Nanobody design against a Rhizobiaceae ribonuclease

The target is a ribonuclease from Rhizobiaceae: MKTRAMMHLMRLAAVALGLANAPLAAAQESSASEGETGGGRTEYVLAVSWQPGFCETWPDRKECIGQTAERFDATNFSLHGLWPLKKSYCGVEADLKARDRKGDWLELPEVDMGDETAKRLLVAMPGVKSGLDRHQWLRNGTCQTANAEDYFALQLRLLDELNRSAVRALFADAIGKELDEKQIKQAFDQGFGAGAGDRVRMRCQSVNGRDVITGLTIGLSGDLSGKAELADLIQAAGPTEFKCAKGIADAAGRG

The starting nanobody, numbered sequentially along its chain, is: QVQLQESGGGLVQAGGSLRLSCAASGRSSNTNGMGWFRQAPGKEREFVAAIGWIRGPTNYADSVKGRFTISRDNAKNTVYLQMNSLKPEDTAVYYCAAGLLYWGELYAGYWGQGTQVTVSS

The predicted pose of the binder on its target:
């Protein structure tokens, strides 16, 4: 009579799942292949915040304290960053990269840019109060332009185009109200041409039972130098999933 | 300075569950979140989940969404990772981390020593 011992074969599985590259934890843009191999080529991502919604999730951050209906960020999009896909920390010393990855961004070197650009950036990128500009330059800007002045001046120009568009008008007219994918895509198509909305992802966060919009990411491709218009850069990029289907365009001061 | 101590790792059969704990002590002025990373043999360390310390917004890697839940107990300064429906691919050393949680990303300035999770098929 044979005793059948079920042999439990203990194997440490070295199964290498073909995981999509998570850019450094810093990007947290889903781990899927960022090069959108099937439908087109997004080369850069412009990330903009709806600061009233962002500040609902993080009311104690320096840039969120004292937000009022009169501030630029109460009715306009604000800068988060411009991200070259598949590149980061270009020519950056290992020590400095490690400091940036720790998240103590005010301990990073100040960014060398002209006084006028710095003044405009403080308004358009409230996160400067927490060192966001230093982080964005080191991680992303070093892979985009020869110097920080050009990197931030470019973002300010693109942000101005976004804030003069039907997209900004939609958000400003809907303060306190919900916006959905259809409305936002239509506003992008109106401002930047048919199909522009297909290059956009919306970011939302649930706060106290409300889904608030914290920002948008906009896929871009093409030549970032010179005078390329935002519409042309959007049209050159590939489509992406919108993600969050709806959310509230929050008012300042709910924090 | 922040010190982190993990517990709860071990061996479990596929389909099973484990709960990891991470107790935090000390403080740092720029720490507003905690989370978990993991490193499988021969792989780079990868993000798993994070939670904000005050408001509690959460973020998950796509590979664990719907199976893993991060939570916290503020009174005990402790973060938990409930791992359900475990797969052999979840086998890794799991590290607790603390740092700046910003736009869904944890910039980890502090790390625990790690705890082994092994999922047998």
């Amino acid at each position: 009579m044979k005793t059948r011992a079920m042999m439990h074969l203990m194997r440490l599985a070295a199964v290498a799942l073909g995981l999509a590259n998570a850019p450094l934890a810093a990007a947290q843009e889903s781990s899927a292949s960022e090069g959108e191999t099937g439908g087109g080529r997004t080369e850069y991502v412009l990330a903009v915040s709806w600061q009233p919604g962002f500040c609902e999730t993080w009311p104690d951050r320096k840039e969120c304290i004292g937000q009022t209906a009169e501030r630029f960020d109460a009715t306009n999009f604000s800068l988060h960053g411009l991200w070259p896909l598949k590149k980061s920390y270009c020519g950056v010393e290992a020590d400095l990269k490690a400091r940036d990855r720790k998240g103590d961004w005010l301990e990073l070197p100040e960014v060398d840019m002209g006084d006028e650009t710095a003044k405009r950036l403080l308004v358009a990128m409230p996160g400067v109060k927490s060192g966001l500009d230093r982080h964005q330059w080191l991680r992303n800007g070093t892979c985009q332009t020869a110097n920080a002045e050009d990197y931030f001046a470019l973002q300010l120009r693109l942000l101005d185009e976004l804030n003069r568009s039907a997209v900004r008008a939609l958000f400003a007219d809907a303060i306190g109200k919900e916006l959905d994918e259809k409305q936002i895509k239509q506003a992008f198509d109106q401002g930047f041409g048919a199909g522009a909305g297909d290059r956009v992802r919306m970011r939302c966060q649930s706060v106290n039972g409300r889904d608030v919009i914290t920002g948008l990411t906009i896929g871009l491709s093409g030549d970032l130098s010179g005078k390329a218009e935002l519409a042309d850069l959007i049209q050159a990029a590939g489509p992406t999933e919108f993600k969050c289907a709806k959310g509230i365009a929050d008012a300042a001061g709910r924090g | 300075q922040v010190q982190l101590q993990e517990s709860g790792g071990g061996l479990v059969q596929a389909g099973g569950s484990l709960r990891l704990s991470c107790a935090a002590s000390g403080r740092s002025s720029n720490t507003n979140g905690m989370g978990w990373f993991r490193q499988a043999p021969g792989k780079e360390r990868e993000f798993v989940a994070a939670i904000g310390w005050i408001r509690g917004p959460t973020n998950y890697a796509d590979s664990v969404k719907g199976r893993f839940t991060i939570s916290r107990d503020n009174a005990k300064n402790t973060v938990y990772l409930q791992m359900n429906s475990l797969k052999p691919e979840d086998t890794a050393v799991y590290y607790c981390a603390a740092g700046l949680l910003y736009w869904g990303e944890l910039y980890a300035g502090y790390w625990g020593q790690g705890t082994q999770v092994t999922v047998s098929s």

All structures and outcomes here are computed predictions, with none measured experimentally.

1. Y107M scores far below the starting design. In CDR3, the tyrosine lies against target R101, G103, W105 and H135 and hydrogen-bonds to that histidine. With methionine, the nanobody has no reliable placement, which suggests that a flexible chain cannot replace a flat ring here.

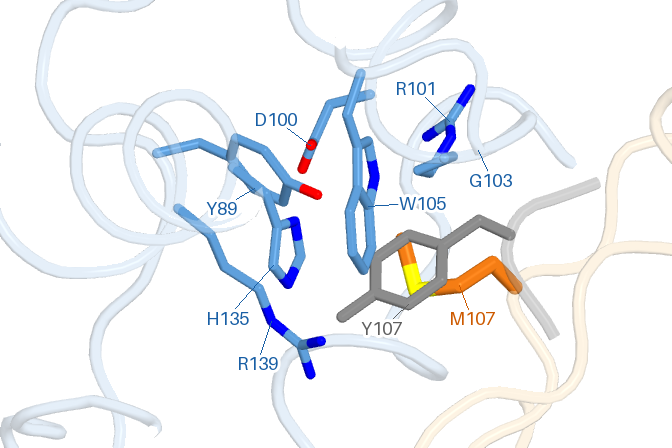
Y107M, with the old side chain gray, the new one orange, and target residues including R101, W105 and H135 blue. In every panel, a dashed line is a polar contact in that particular model; the text counts only contacts that most of the models share.

2. R55Q is expected to enhance affinity and becomes the parent, the design on which further changes are made. The CDR2 arginine touches target P59 and hydrogen-bonds to the G255 backbone. Glutamine instead rests against target V207 as the nanobody shifts, so the gain may come from the new seating.

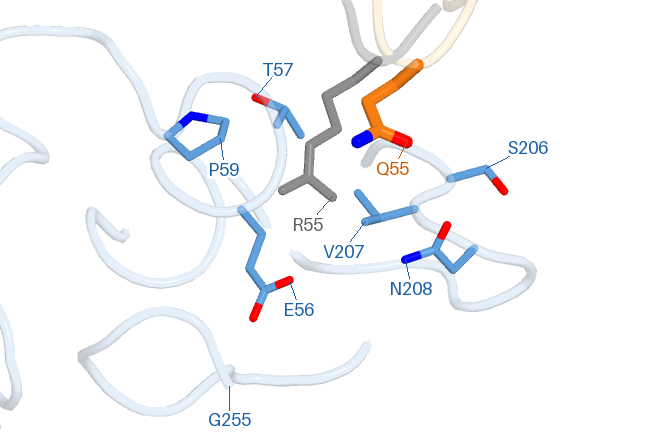
R55Q beside target P59, V207 and G255.

3. L100M+W103Y+G104P ranks far worse than the parent. In the parent's CDR3, L100 touches target G103 and W105, G104 grazes target R203, and W103 fills a pocket whose lining includes target A47, V48, H80 and W83. The variant has no dependable pose. A smaller ring may underfill the pocket, or proline may distort the loop.

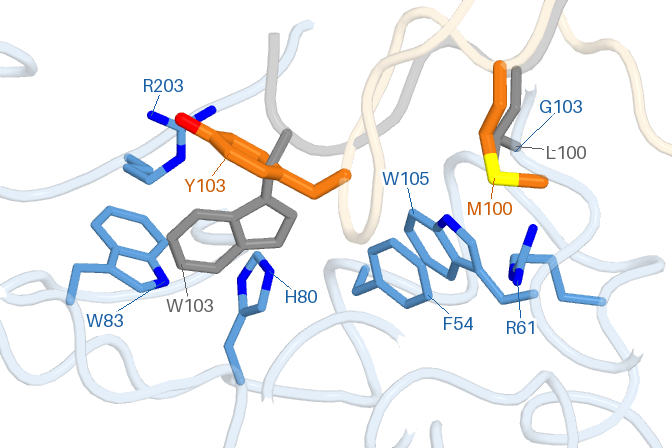
W103Y and L100M overlaid on the parent's pose, with target H80, W83 and W105.

4. N32D+Y107F scores above the parent, and both changes are kept. In CDR1, D32 retains the contact with target W58 and adds a salt bridge to R61. F107 loses the tyrosine's hydrogen bonds to target H135 and R139 but covers the same patch, suggesting that the ring matters more than the hydroxyl. The pose shifts, and binder L101 gains packing against target W58 and a backbone hydrogen bond to R61. Neither change can be credited alone.

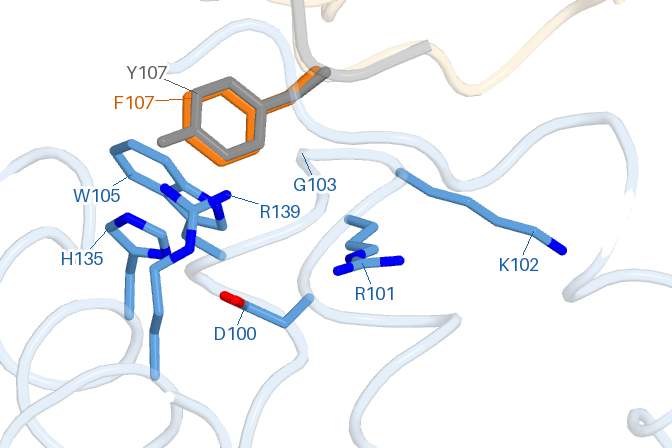
Y107F among target R101, W105, H135 and R139.

5. P57L+E105G+F107L is expected to reduce affinity sharply. The changes remove a CDR2 proline lying against target W58 and Q205, a CDR3 salt bridge to target R139, and the ring beside target W105 and H135. No convincing complex emerges, and any of these losses could be responsible.

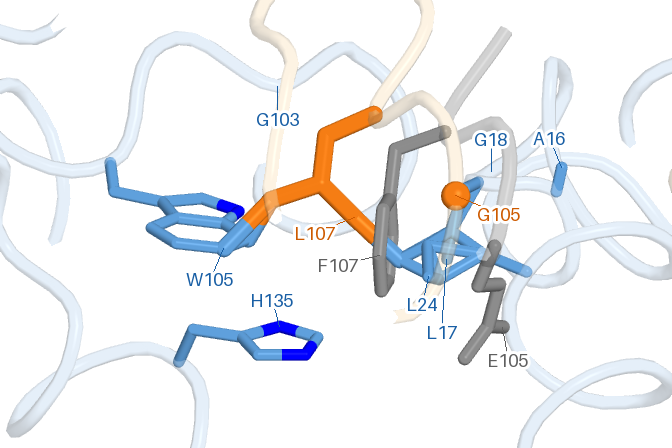
F107L and E105G, with target residues including L17, W105 and H135.

6. With W103Q+E105Y, the design scores far below the parent. Polar glutamine probably cannot fill the tryptophan's pocket around target H80 and W83, and tyrosine lacks the charge that pairs with target R139. The variant's placement is too uncertain to assign new contacts.

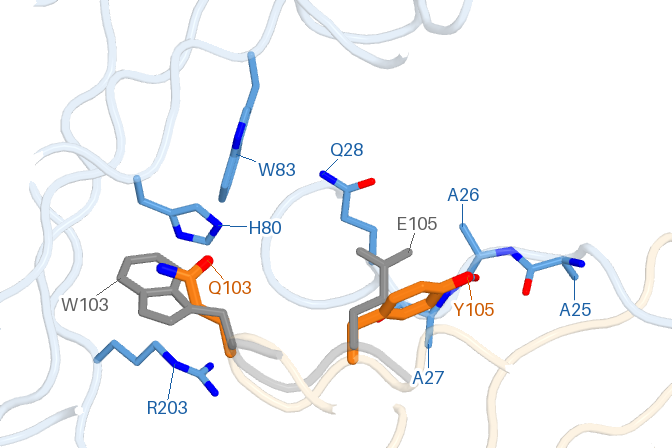
W103Q+E105Y overlaid on the parent's pose, with target A27, H80, W83 and R203.

7. T58H+W103F ranks worse. Binder position 58, in CDR2, keeps its backbone hydrogen bond to target Q205. In a shifted pose, F103 still reaches target F54, H80 and R203, but trades A47, V48, W83, G215 and T217 for S49 and T214. Poorer filling of the pocket is a plausible cause, though the histidine may contribute.

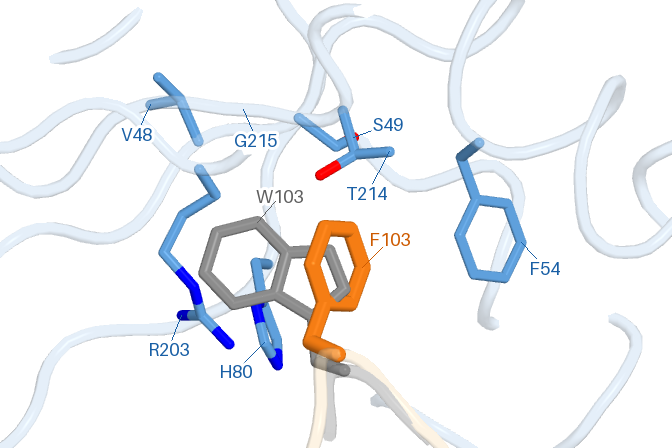
W103F among target V48, F54, H80 and R203.

8. N30W+L100R+Y102M ranks better and becomes the parent. In CDR1, W30 keeps a hydrogen bond to target D104 and adds packing along the K102 to D104 loop. R100 stays against target W105 and hydrogen-bonds to the G103 backbone, which a leucine side chain cannot do. M102 keeps target F54, H80 and W105 but loses L132. As the pose adjusts, binder G109 pairs backbone to backbone with target K102. A fuller grip on this target loop may explain the joint gain.

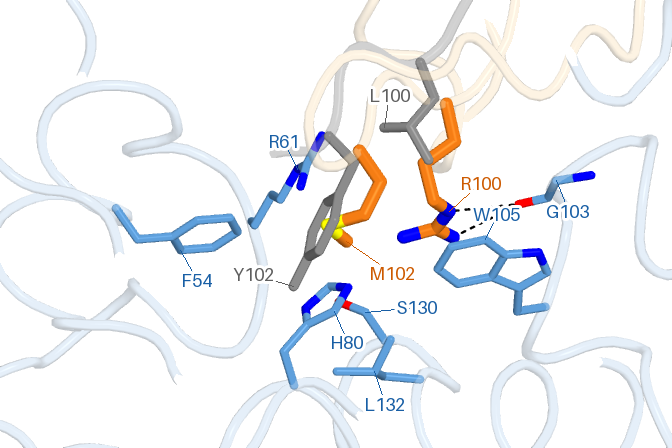
Y102M and L100R beside target F54, H80, G103 and W105.

9. A large drop in affinity is expected from D32Q+R100Q. The parent's D32 pairs with target R61, while its R100 reaches the target G103 backbone. With both charges removed, the nanobody finds no trustworthy pose, perhaps because glutamine reproduces neither interaction well.

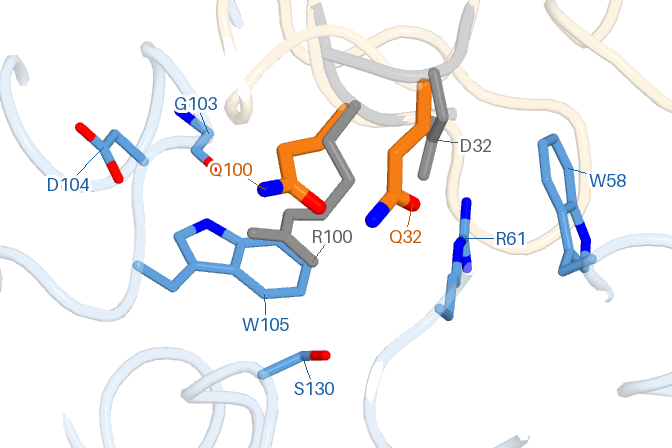
D32Q+R100Q overlaid on the parent's pose, with target W58, R61, G103 and W105.

10. G33A+Q55R+P57I scores above the parent and is carried forward. Binder position 33 makes no lasting contact before or after. R55 keeps the glutamine's current contacts, target T57 and P59, and adds a hydrogen bond to the E56 backbone. I57 keeps target Q205 and exchanges W58 for T57. Binder W103, however, loses its hydrogen bonds to target H80 and R203, so the contacts explain the gain only partly. Since glutamine outranks arginine in trial 2, the preference at 55 may depend on its surroundings, or the other changes may supply the benefit.

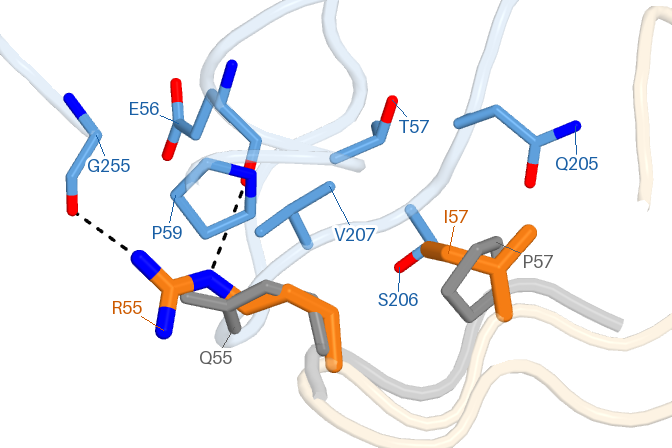
Q55R and P57I near target E56, T57, P59 and Q205.

11. W30H+I54W+F107N ranks far worse, with no credible docking. Histidine offers less surface than W30 to the target's K102 to D104 loop, and tryptophan may crowd target P59 and D60, where I54 of CDR2 sits. Asparagine removes the ring at binder position 107, echoing trial 1.

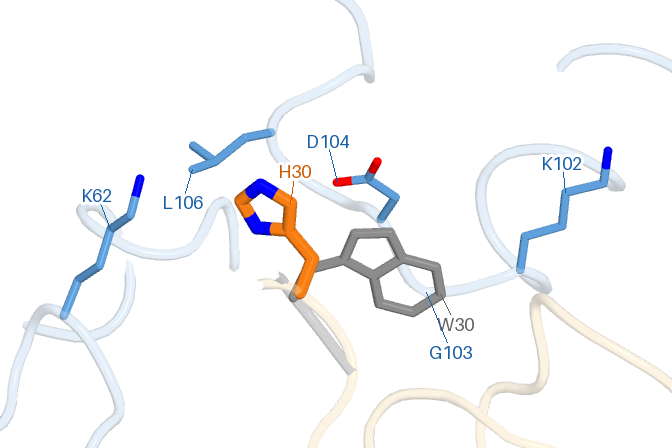
W30H overlaid on the parent's pose, with target K102, G103 and D104.

12. R100L+F107Y is expected to reduce affinity greatly. Leucine gives up the arginine's hydrogen bonds to the target backbone at G103 and S130, and tyrosine returns a hydroxyl to the ring beside target H135. Both are starting residues, yet the pose is now uncertain. The interface may have come to depend on their replacements.

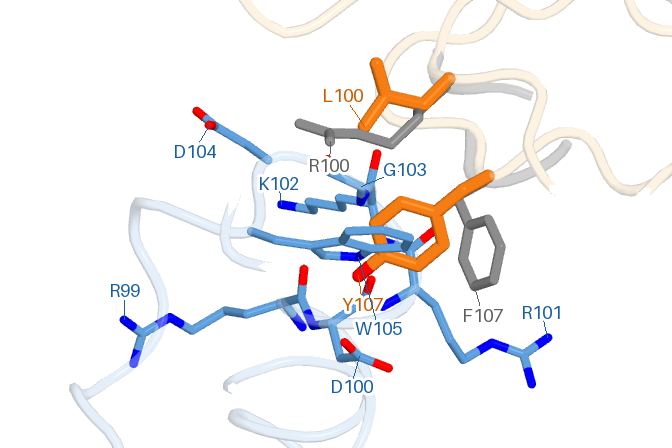
R100L+F107Y overlaid on the parent's pose, with target R101, G103 and W105.

13. L101V+E105P+G109Q scores far below the parent. These CDR3 positions supply packing against target W58, the salt bridge to target R139 and backbone pairing with target K102, respectively. The variant cannot be placed reliably. Valine shortens the reach and proline removes the charge, while proline or the loss of glycine could also reshape the loop.

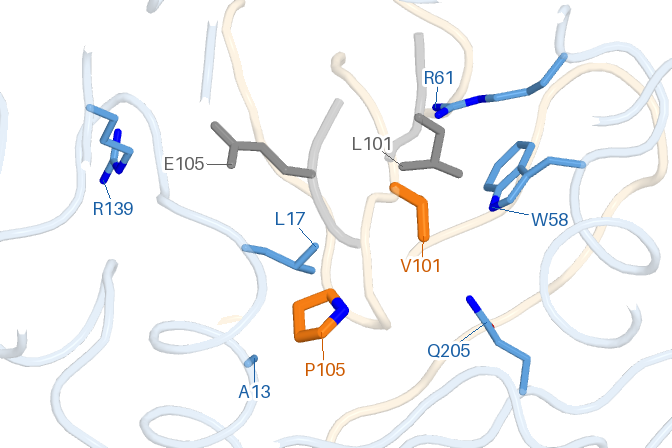
L101V and E105P, with target W58, R61 and R139.

14. For I57H+R100M+L101H, the ranking is far worse. Histidines replace aliphatic side chains that lie against target T57, Q205 and W58, and methionine cannot donate the arginine's hydrogen bonds to target G103 and S130. With no clear pose, the cause remains unresolved.

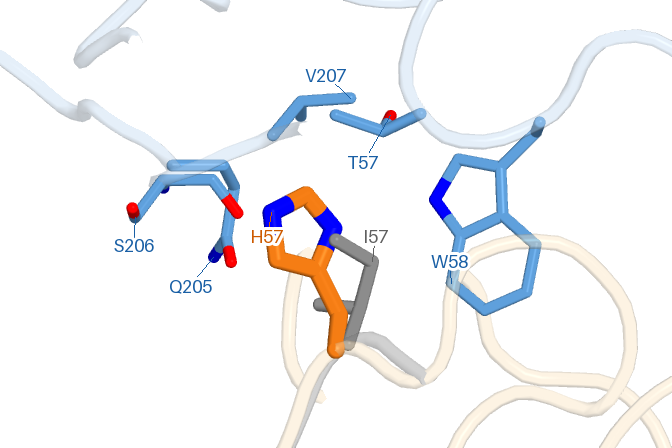
I57H overlaid on the parent's pose, with target T57, W58 and Q205.

15. D32L is expected to reduce affinity by a wide margin. Leucine might still touch target W58, but it cannot form the salt bridge to R61, and this change alone leaves the complex ill defined. Because neutral asparagine supports a pose in the starting design, lost polarity or added bulk may matter alongside lost charge.

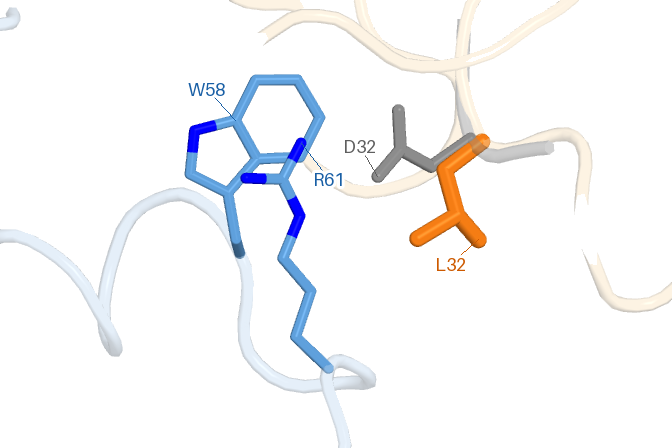
D32L overlaid on the parent's pose, with target W58 and R61.

16. R55N+F107Q+G109D ranks far worse and yields no dependable complex. Asparagine is probably too short to reach the target E56 backbone, and glutamine offers no ring to target W105 and H135. Aspartate may disturb the close backbone approach that glycine makes to target K102.

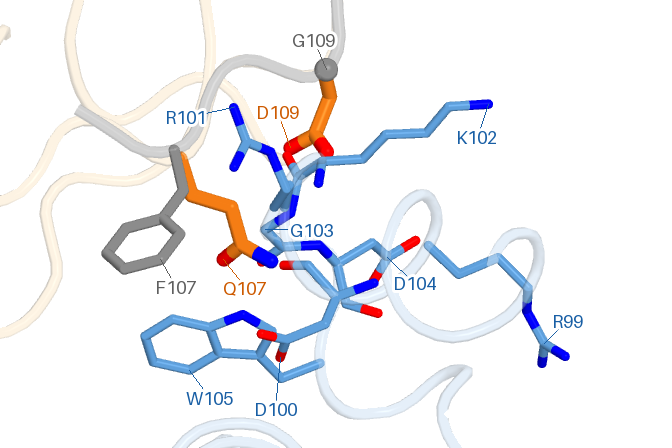
F107Q and G109D overlaid on the parent's pose, with target R101, K102 and W105.

17. D32G+G52A+G109S scores far below the parent, and its placement is uncertain. Glycine at 32 removes the side chain that meets target W58 and R61, a likely cost given trial 15. The other changes add bulk where binder G52 skims target W58 and binder G109 meets target K102, and may also contribute.

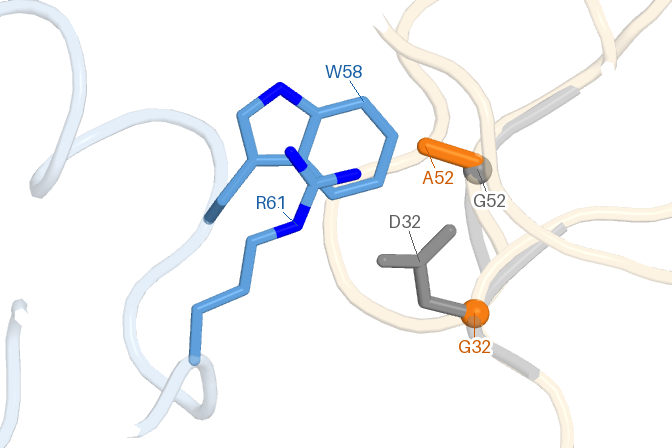
D32G and G52A overlaid on the parent's pose, with target W58 and R61.

The best design comes from trial 10. It ranks far better than the start, and its interface is predicted with confidence. It carries N30W+N32D+G33A+P57I+L100R+Y102M+Y107F, with position 55 back at arginine.

Its sequence is: QVQLQESGGGLVQAGGSLRLSCAASGRSSWTDAMGWFRQAPGKEREFVAAIGWIRGITNYADSVKGRFTISRDNAKNTVYLQMNSLKPEDTAVYYCAAGRLMWGELFAGYWGQGTQVTVSS

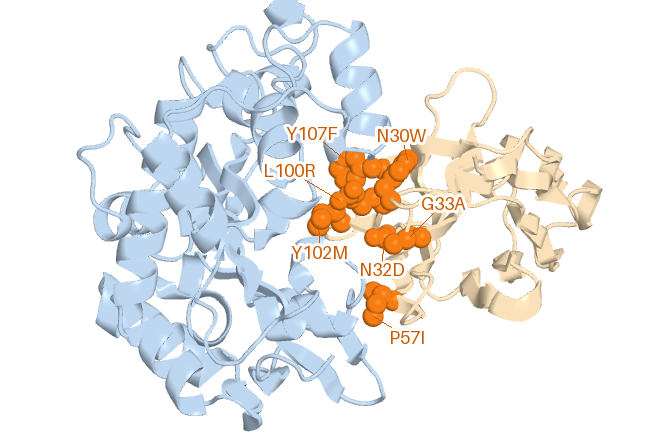
The final complex, with the target pale blue, the binder pale orange and side chains that differ from the start as orange spheres.

The predictions favor a binder anchored by CDR3, with tryptophan at 103 in the pocket around target H80 and W83, and an aromatic ring at 107, here phenylalanine, against target R101, W105 and H135. Hydrophobic M102 and L101 on the binder cover target F54 and W58, and binder E105 pairs with target R139. The target loop from R101 to D104 is held by the binder's broad W30, its hydrogen-bonding R100 and the backbone of its A108 and G109. A small acidic residue at binder position 32 suits target R61, while CDR2 rests I54, R55 and I57 along the target's E56 to D60 stretch.

The predictions disfavor losing the ring at binder position 107 or putting leucine at 32, each shown by a single change. On the less direct evidence of combined changes, they also argue against shrinking the binder's W103, removing its charges at 100 and 105, replacing G109 or introducing proline into CDR3.